# Design review: a nanobody against a Streptomyces CGNR zinc finger protein

The target is a CGNR zinc finger domain-containing protein from Streptomyces.

Target sequence: MAAHGGPPLRLTETTAGEMREAAATIAKILDLDDEDAAAEAINALLDRYPARPRLERVPERRWSLRATAPHDAPAPWLLSTAALALALWLSERGYCAWGRCAAPGCDRYFVDTGRRSPQRYCSTRCGTRVRVAAHRDRGR

Starting nanobody, numbered sequentially along the chain: QVQLVESGGALVQPGGSLRLSCAASGFTLRHYVLRWYRQAPGKEREWVAGMRVRRGITSYEDSVKGRFTISRDDARNTVYLQMNSLKPEDTAVYYCNVRIGSEYWGQGTQVTVSS

Predicted complex (target, then binder):
């Protein structure tokens, strides 16, 4: 059985709670659609959980920018990694190029890769589900 | 305290117009995405329209495109839904929604389109 390459994951109630809180913190940033407010929130997160960016190369692949994970501390690693990724994305796009799925009952987020807020749903499946519920065509 | 209050719902005849308001308090709407949903009797709540408030970027469900328009008044922390050329199938309770860590909904405002 192959050994894990990263720090051991400890699945305790405390660790799960910390991961849920970290996810909620990140989600609050993803709910912003104001680049000034988002930058302020991302910088505050980076101040609290500094990322250590490094270029790393996987064999046969391009150089990738990665954050170093703190040993045995998955929630701080997640927060620093997400904050760096969001900072880079905001810097590249110049606005909050992300969103939350508009389908009722879906809480997924998406990255909007090139169109002015045209994406409303996280996937084609959610878009189809909403359209089917909303439309009942008799003469189909 | 995040609050959303819808108003402006009424009974109108087909072809008529209404303007709904969504007044927000406890947060700055301009930082977020405001969405309008509606729920007709016996049906699931459906997305109608949305606005990325700061940028004024709007999107609409296909059946309302060209008839409904979202606008904003940043000074009043309020978003409007102008509904023109109303049809009986637009009859529903209309809700505004924002997400700030959690989903926040207004209480809804009834729109009825009937002869």
């Amino acid at each position: 059985m192959a050994a894990h390459g990263g720090p051991p994951l400890r699945l305790t109630e405390t660790t799960a709670g910390e991961m849920r809180e970290a996810a909620a913190t990140i989600a609050k940033i993803l709910d912003l659609d104001d680049e000034d407010a988002a930058a302020e929130a991302i910088n505050a997160l980076l101040d609290r959980y500094p990322a250590r960016p490094r270029l790393e190369r996987v064999p046969e692949r391009r150089w990738s920018l990665r954050a170093t994970a703190p040993h045995d501390a998955p929630a701080p690693w997640l927060l620093s990694t997400a904050a760096l990724a969001l900072a880079l994305w905001l810097s590249e796009r110049g606005y909050c190029a992300w969103g939350r799925c508009a389908a009722p009952g879906c809480d997924r987020y998406f990255v909007d890769t090139g169109r002015r807020s045209p994406q409303r749903y996280c996937s084609t499946r959610c878009g189809t589900r909403v359209r089917v519920a909303a439309h009942r065509d008799r003469g189909r | 305290q995040v609050q959303l209050v819808e108003s402006g719902g009424a009974l109108v005849q087909p072809g008529g117009s209404l303007r709904l308001s969504c007044a927000a308090s406890g947060f700055t709407l301009r930082h977020y995405v405001l969405r309008w949903y509606r729920q007709a009797p016996g049906k699931e709540r459906e997305w109608v329209a949305g606005m990325r408030v700061r940028r004024g970027i709007t999107s609409y469900e296909d059946s309302v495109k060209g008839r409904f328009t979202i606008s904003r008044d940043d000074a009043r922390n309020t978003v409007y839904l102008q509904m023109n050329s109303l049809k009986p199938e637009d009859t529903a309770v209309y809700y505004c929604n924002v997400r700030i860590g959690s989903e926040y909904w207004g209480q809804g405002t009834q729109v009825t389109v009937s002869s």

All structures here are computed models, and the binding outcomes drawn from them are predictions, not measurements.

## R to L at position 52

In the starting design, binder R52 in CDR2 rests against target D33, forms a salt bridge with it, and hydrogen-bonds to the backbone of target W98. For the L variant, we'd expect binding to be far weaker than that of the starting design, which remains the running best.

L52 touches target D33 and P118 but makes neither polar interaction. Binder V33 and R54 also lose close contact with target D33 and E35, respectively. A hydrocarbon side chain probably suits this charged site poorly.

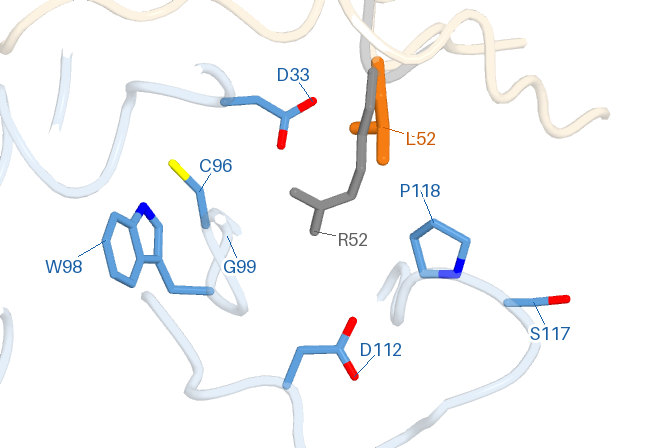
R to L at position 52, with the old side chain gray, the new one orange, and target residues including D33, W98 and P118 blue. Throughout, dashed lines are the polar contacts of just the one model drawn; the text goes by what most predictions agree on, which may be fewer bonds.

## E to Y at position 103

Binder E103 in CDR3 forms a salt bridge with target R100. The binder bearing Y here is predicted to underperform the running best, and the mutation is dropped.

Y103 lies against target R100 and hydrogen-bonds to it and to the backbone of target C106. These contacts do not explain the decline, though accommodating the large ring may carry a cost.

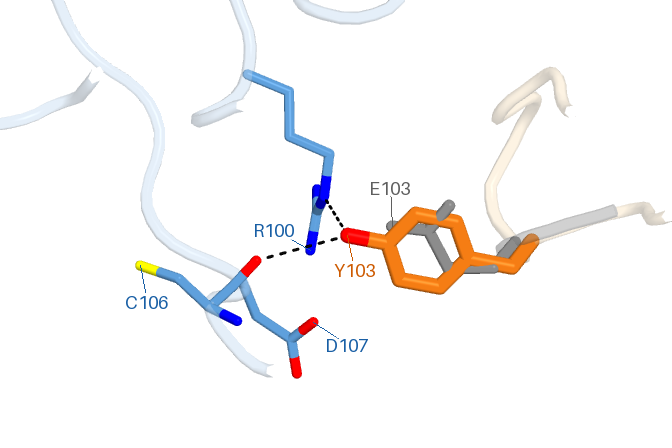
E to Y at position 103, with target R100, C106 and D107.

## R to I at position 35

Binder R35 in CDR1 hydrogen-bonds to the backbone of target R100 while sitting near its positive charge. Predicted binding with I holds, leaving the running best unchanged.

I35 makes no lasting contact with the target. Binder R99 trades its bonds to target D31 and Y109 for a salt bridge with target D107. Relief from charge repulsion may offset the lost hydrogen bond at position 35.

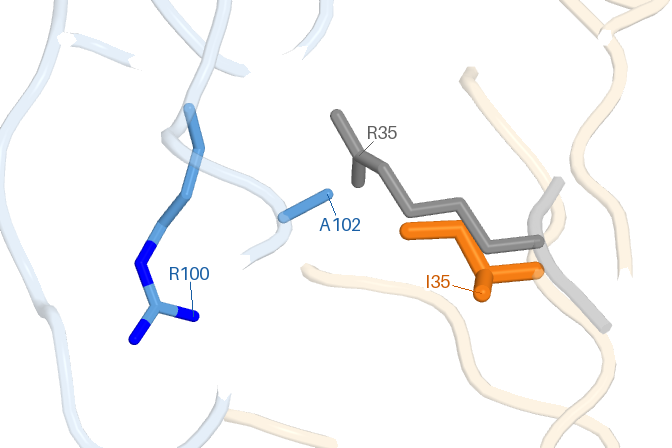
R to I at position 35, with target R100 and A102.

## E to T at position 103

This mutation replaces binder E103, the salt-bridge partner of target R100, with a short, neutral residue. If T is introduced, binding is expected to stay about the same, so the running best keeps E.

T103 only grazes target R100. The salt bridge apparently adds little, as is common when water competes for both charges.

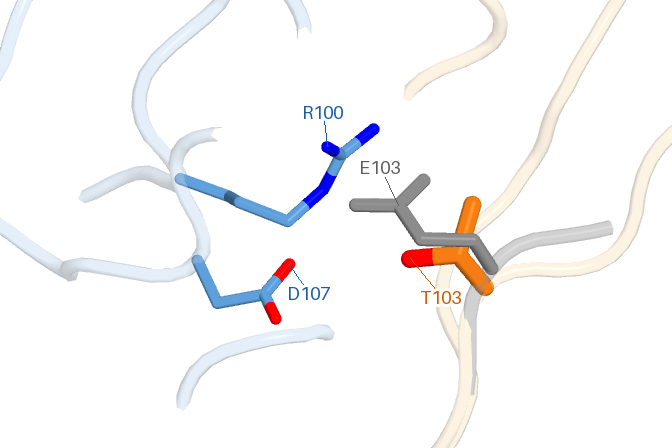
E to T at position 103, with target R100 and D107.

## R to N at position 52

Binder R52 pairs with target D33 and reaches the backbone of target W98. With N in its place, the binder is predicted to bind far less avidly than the running best, and R stays.

The variant has no reliable modelled pose, so its contacts are unknown. N is polar but short and uncharged, which suggests that polarity alone cannot stand in for R.

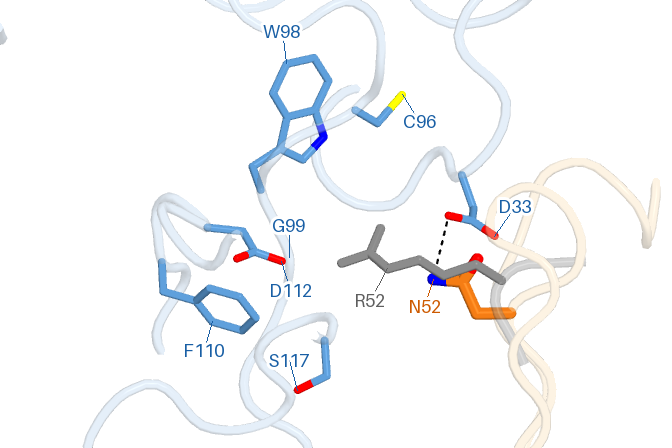
R to N at position 52, with target residues including D33, W98 and F110.

## V to G at position 33

Binder V33 in CDR1 sits against target D33. The mutation to G greatly hurts predicted binding and is not kept.

The model cannot place this variant with confidence. G removes the side chain and frees the backbone, so the cause may be poorer support for the binding loops as much as the loss of a direct contact.

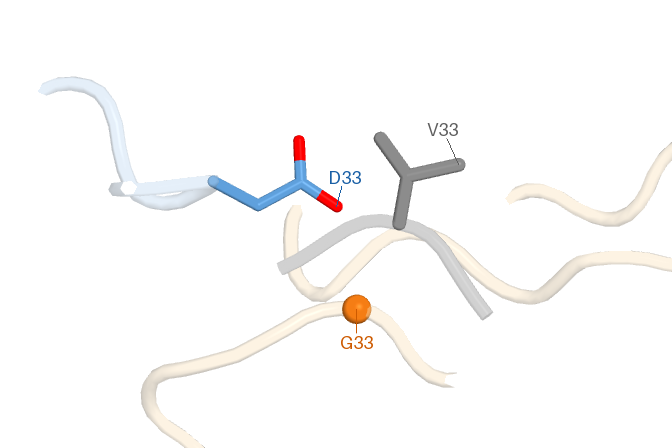
V to G at binder position 33, with target D33.

## R to A at position 52

This mutation trims binder R52, which bonds to target D33 and the W98 backbone, to a methyl group. For the A variant, we'd expect weaker binding than the running best's, so R is retained.

A52 scarcely reaches target D33, and binder R54 no longer rests against target E35. The missing salt bridge and hydrogen bond probably account for the loss. The contacts do not show why A costs less than L or N.

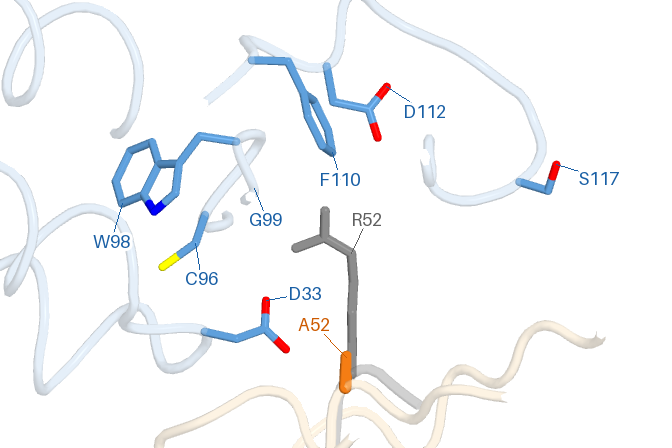
R to A at position 52, with target residues including D33, C96 and W98.

## H to R at position 31

Binder H31 in CDR1 makes a backbone-to-backbone hydrogen bond with target D33, hydrogen-bonds to target D34, and lies against target D34 and A37. The binder bearing R is predicted to outperform the running best and takes its place.

R31 keeps the backbone bond and the close contacts, and now forms a salt bridge with target D34. H is mostly uncharged at neutral pH, so a full positive charge likely suits this acidic stretch better.

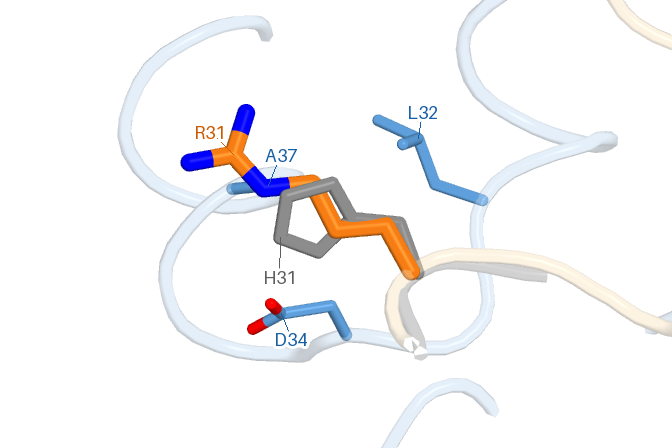
H to R at position 31, with target L32, D34 and A37.

## R to G at position 99

Binder R99 in CDR3 touches target D31 and R100, forming a salt bridge with the first while sitting near the like charge of the second. It also hydrogen-bonds to target Y109. Predicted binding with G improves, and the running best now carries R31 and G99.

G99 makes only marginal contact with target D31 and R100, but the backbone of binder I100 gains a hydrogen bond to target D31. Binder E103 is no longer near the like charge of target D107, and binder V33 loses contact with target D33. Less repulsion and a more adaptable loop plausibly outweigh the bonds given up.

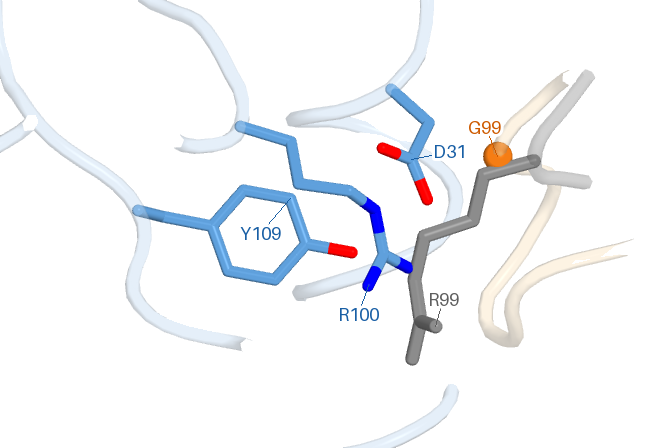
R to G at position 99, with target D31, R100 and Y109.

## E to I at position 103

In the running best, binder E103 both leans on target R100 and pairs with its charge. If I is introduced, binding is expected to stay about the same, and the mutation is not carried forward.

I103 still leans on target R100, which gains a hydrogen bond from the backbone of binder G101. Binder R31 loses its salt bridge with target D34. These shifts may balance out, and a negative charge at position 103 again looks dispensable.

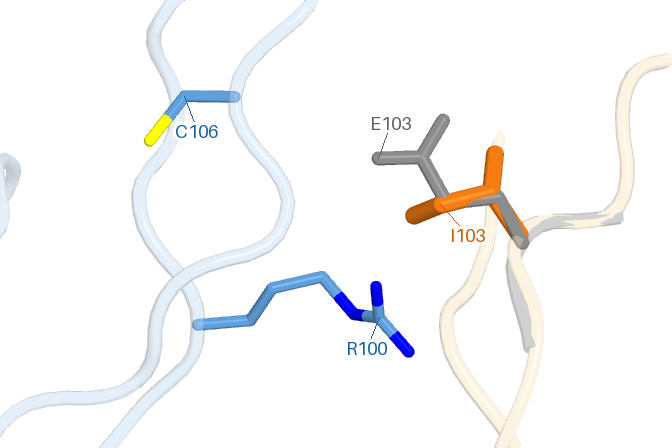
E to I at position 103, with target R100 and C106.

## R to W at position 35

Binder R35 now touches target A102 as well as hydrogen-bonding to the backbone of target R100. With W, the binder is predicted to bind far less avidly than the running best, so R stays.

W35 keeps only the contact with target A102. Binder E103 disengages from target R100 and binder I57 from target P118, although binder N97 gains a hydrogen bond to target R100 and binder V33 meets target D33 again. Since I is tolerated here in the starting design, disruption by the bulky ring is a likelier cause than the missing backbone bond.

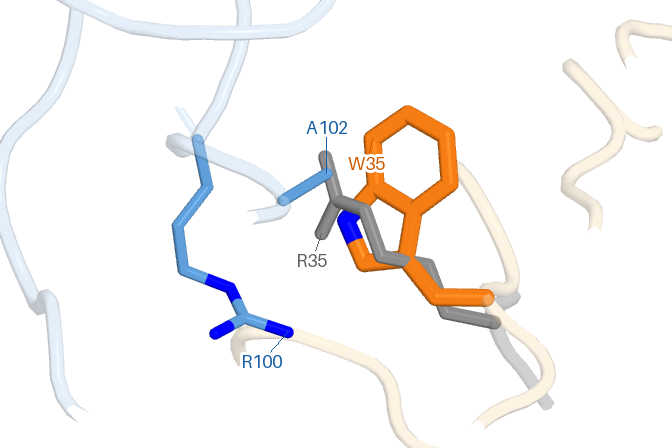
R to W at position 35, with target R100 and A102.

## I to T at position 100

Binder I100 in CDR3 hydrogen-bonds to target D31 through its backbone. The mutation to T neither helps nor hurts predicted binding, and the running best keeps I.

T100 makes the same backbone bond, which probably explains the tolerance. Elsewhere, binder R35 comes up against the like-charged target R100, and binder R31 loses its salt bridge with target D34, with no evident net cost.

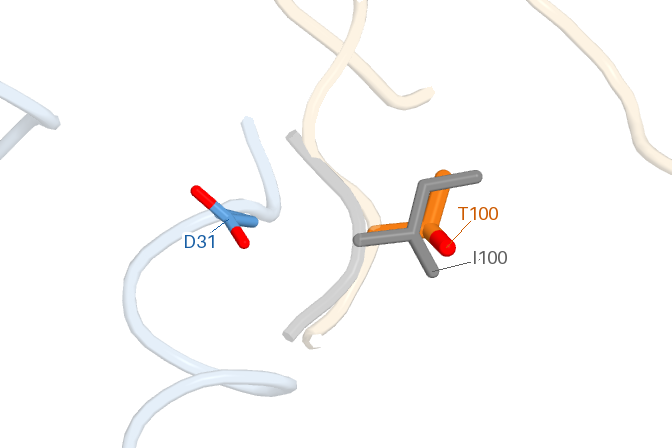
I to T at position 100, with target D31.

## R to N at position 31

Binder R31 bonds backbone to backbone with target D33 and lies against target D34, forming a salt bridge there. For the N variant, we'd expect weaker binding than the running best's, so R is retained.

N31 preserves all but the salt bridge, and binder V33 regains contact with target D33. Together with the comparison to H, this points to a benefit from positive charge. Other variants that keep R31 lose the bridge without penalty, so general attraction to the acidic stretch may matter more than that particular pairing.

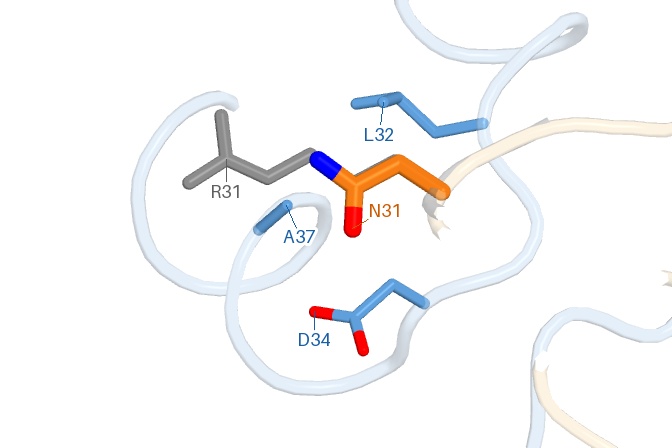
R to N at position 31, with target L32, D34 and A37.

## E to Q at position 103

Binder E103 rests on target R100 in a salt bridge, and Q offers a similar shape without the charge. The binder bearing Q is predicted to perform like the running best, which stays as it is.

Q103 remains against target R100 and adds a hydrogen bond to target D107. As with T and I, the result suggests that a modestly sized neutral residue serves as well as E.

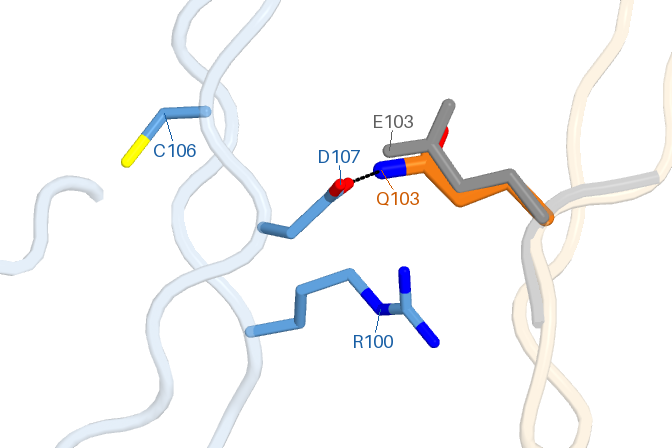
E to Q at position 103, with target R100, C106 and D107.

## R to P at position 52

In the running best, binder R52 touches target D33 and P118, keeping its salt bridge to D33 and its hydrogen bond to the target W98 backbone. Predicted binding with P worsens sharply, and the mutation is dropped.

No dependable pose emerges for this variant. P can supply neither polar interaction, and its ring may also distort the CDR2 backbone.

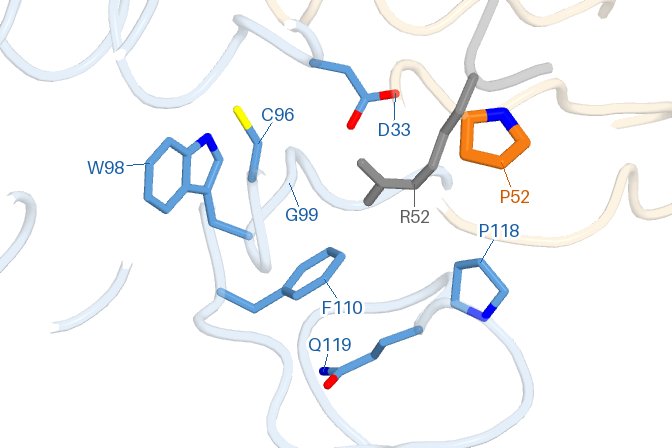
R to P at position 52, laid onto the earlier design's pose, with target residues including D33, W98 and P118.

## I to K at position 57

Binder I57 in CDR2 makes a nonpolar contact with target P118. If K is introduced, binding is expected to weaken greatly, so the running best keeps I.

K57 still touches target P118, but binder R54 loses its salt bridge with target D36, and binder R55 loses its hold on target D33 and Y95. Binder R52 gains a hydrogen bond to the target C96 backbone, and binder V33 returns to target D33. Another positive charge may unsettle a loop already rich in R.

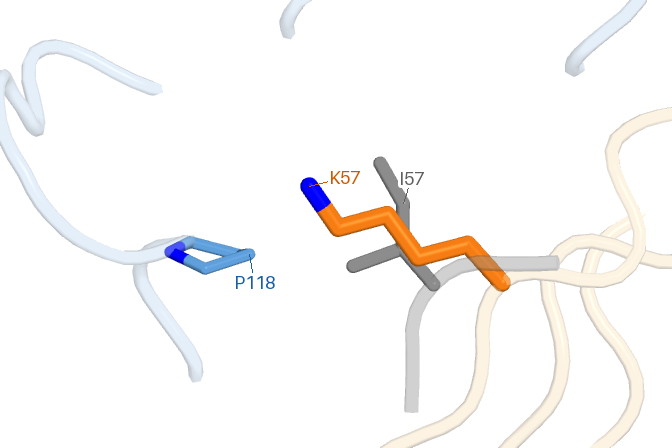
I to K at position 57, with target P118.

## The design with H to R at position 31 and R to G at position 99

The best design overall carries these two mutations. It is predicted to bind far better than the starting design, and its interface is modelled with confidence.

Final sequence: QVQLVESGGALVQPGGSLRLSCAASGFTLRRYVLRWYRQAPGKEREWVAGMRVRRGITSYEDSVKGRFTISRDDARNTVYLQMNSLKPEDTAVYYCNVGIGSEYWGQGTQVTVSS

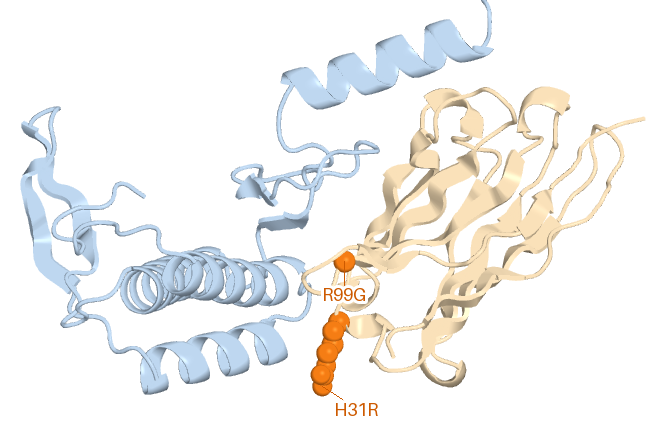
The final complex, with the target pale blue, the binder pale orange, and the mutations at positions 31 and 99 as orange spheres.

## What this target wants from a binder

The predictions favor well-placed positive side chains facing the target's acidic run from D33 to D36, supplied by binder R31, R52, R54 and R55. Every replacement tried for R52 lowers predicted binding, and R outdoes H and N at position 31. The case for R54 and R55 rests on contacts alone.

Near target D31 and R100, the predictions favor G over R at binder position 99, with the backbone of binder positions 100 and 101 bonding to target D31. Binder position 100 accepts I or T, position 103 accepts E, Q, T or I, and position 35 takes R or, in the starting design, I. Nonpolar V33 and I57 are worth keeping in the binder, though each faces only one alternative.

Other binder contacts are untested by mutation. Aromatic Y32 meets target D31 and L32, Y37 meets target A102 and P104, and W47 meets target A102 and R120. Framework K43, E44 and E61 reach target D137, R136 and R138, respectively.

The predictions disfavor large rings such as W at binder position 35 and Y at 103, as well as G at 33, K at 57 and the loss of R at 52.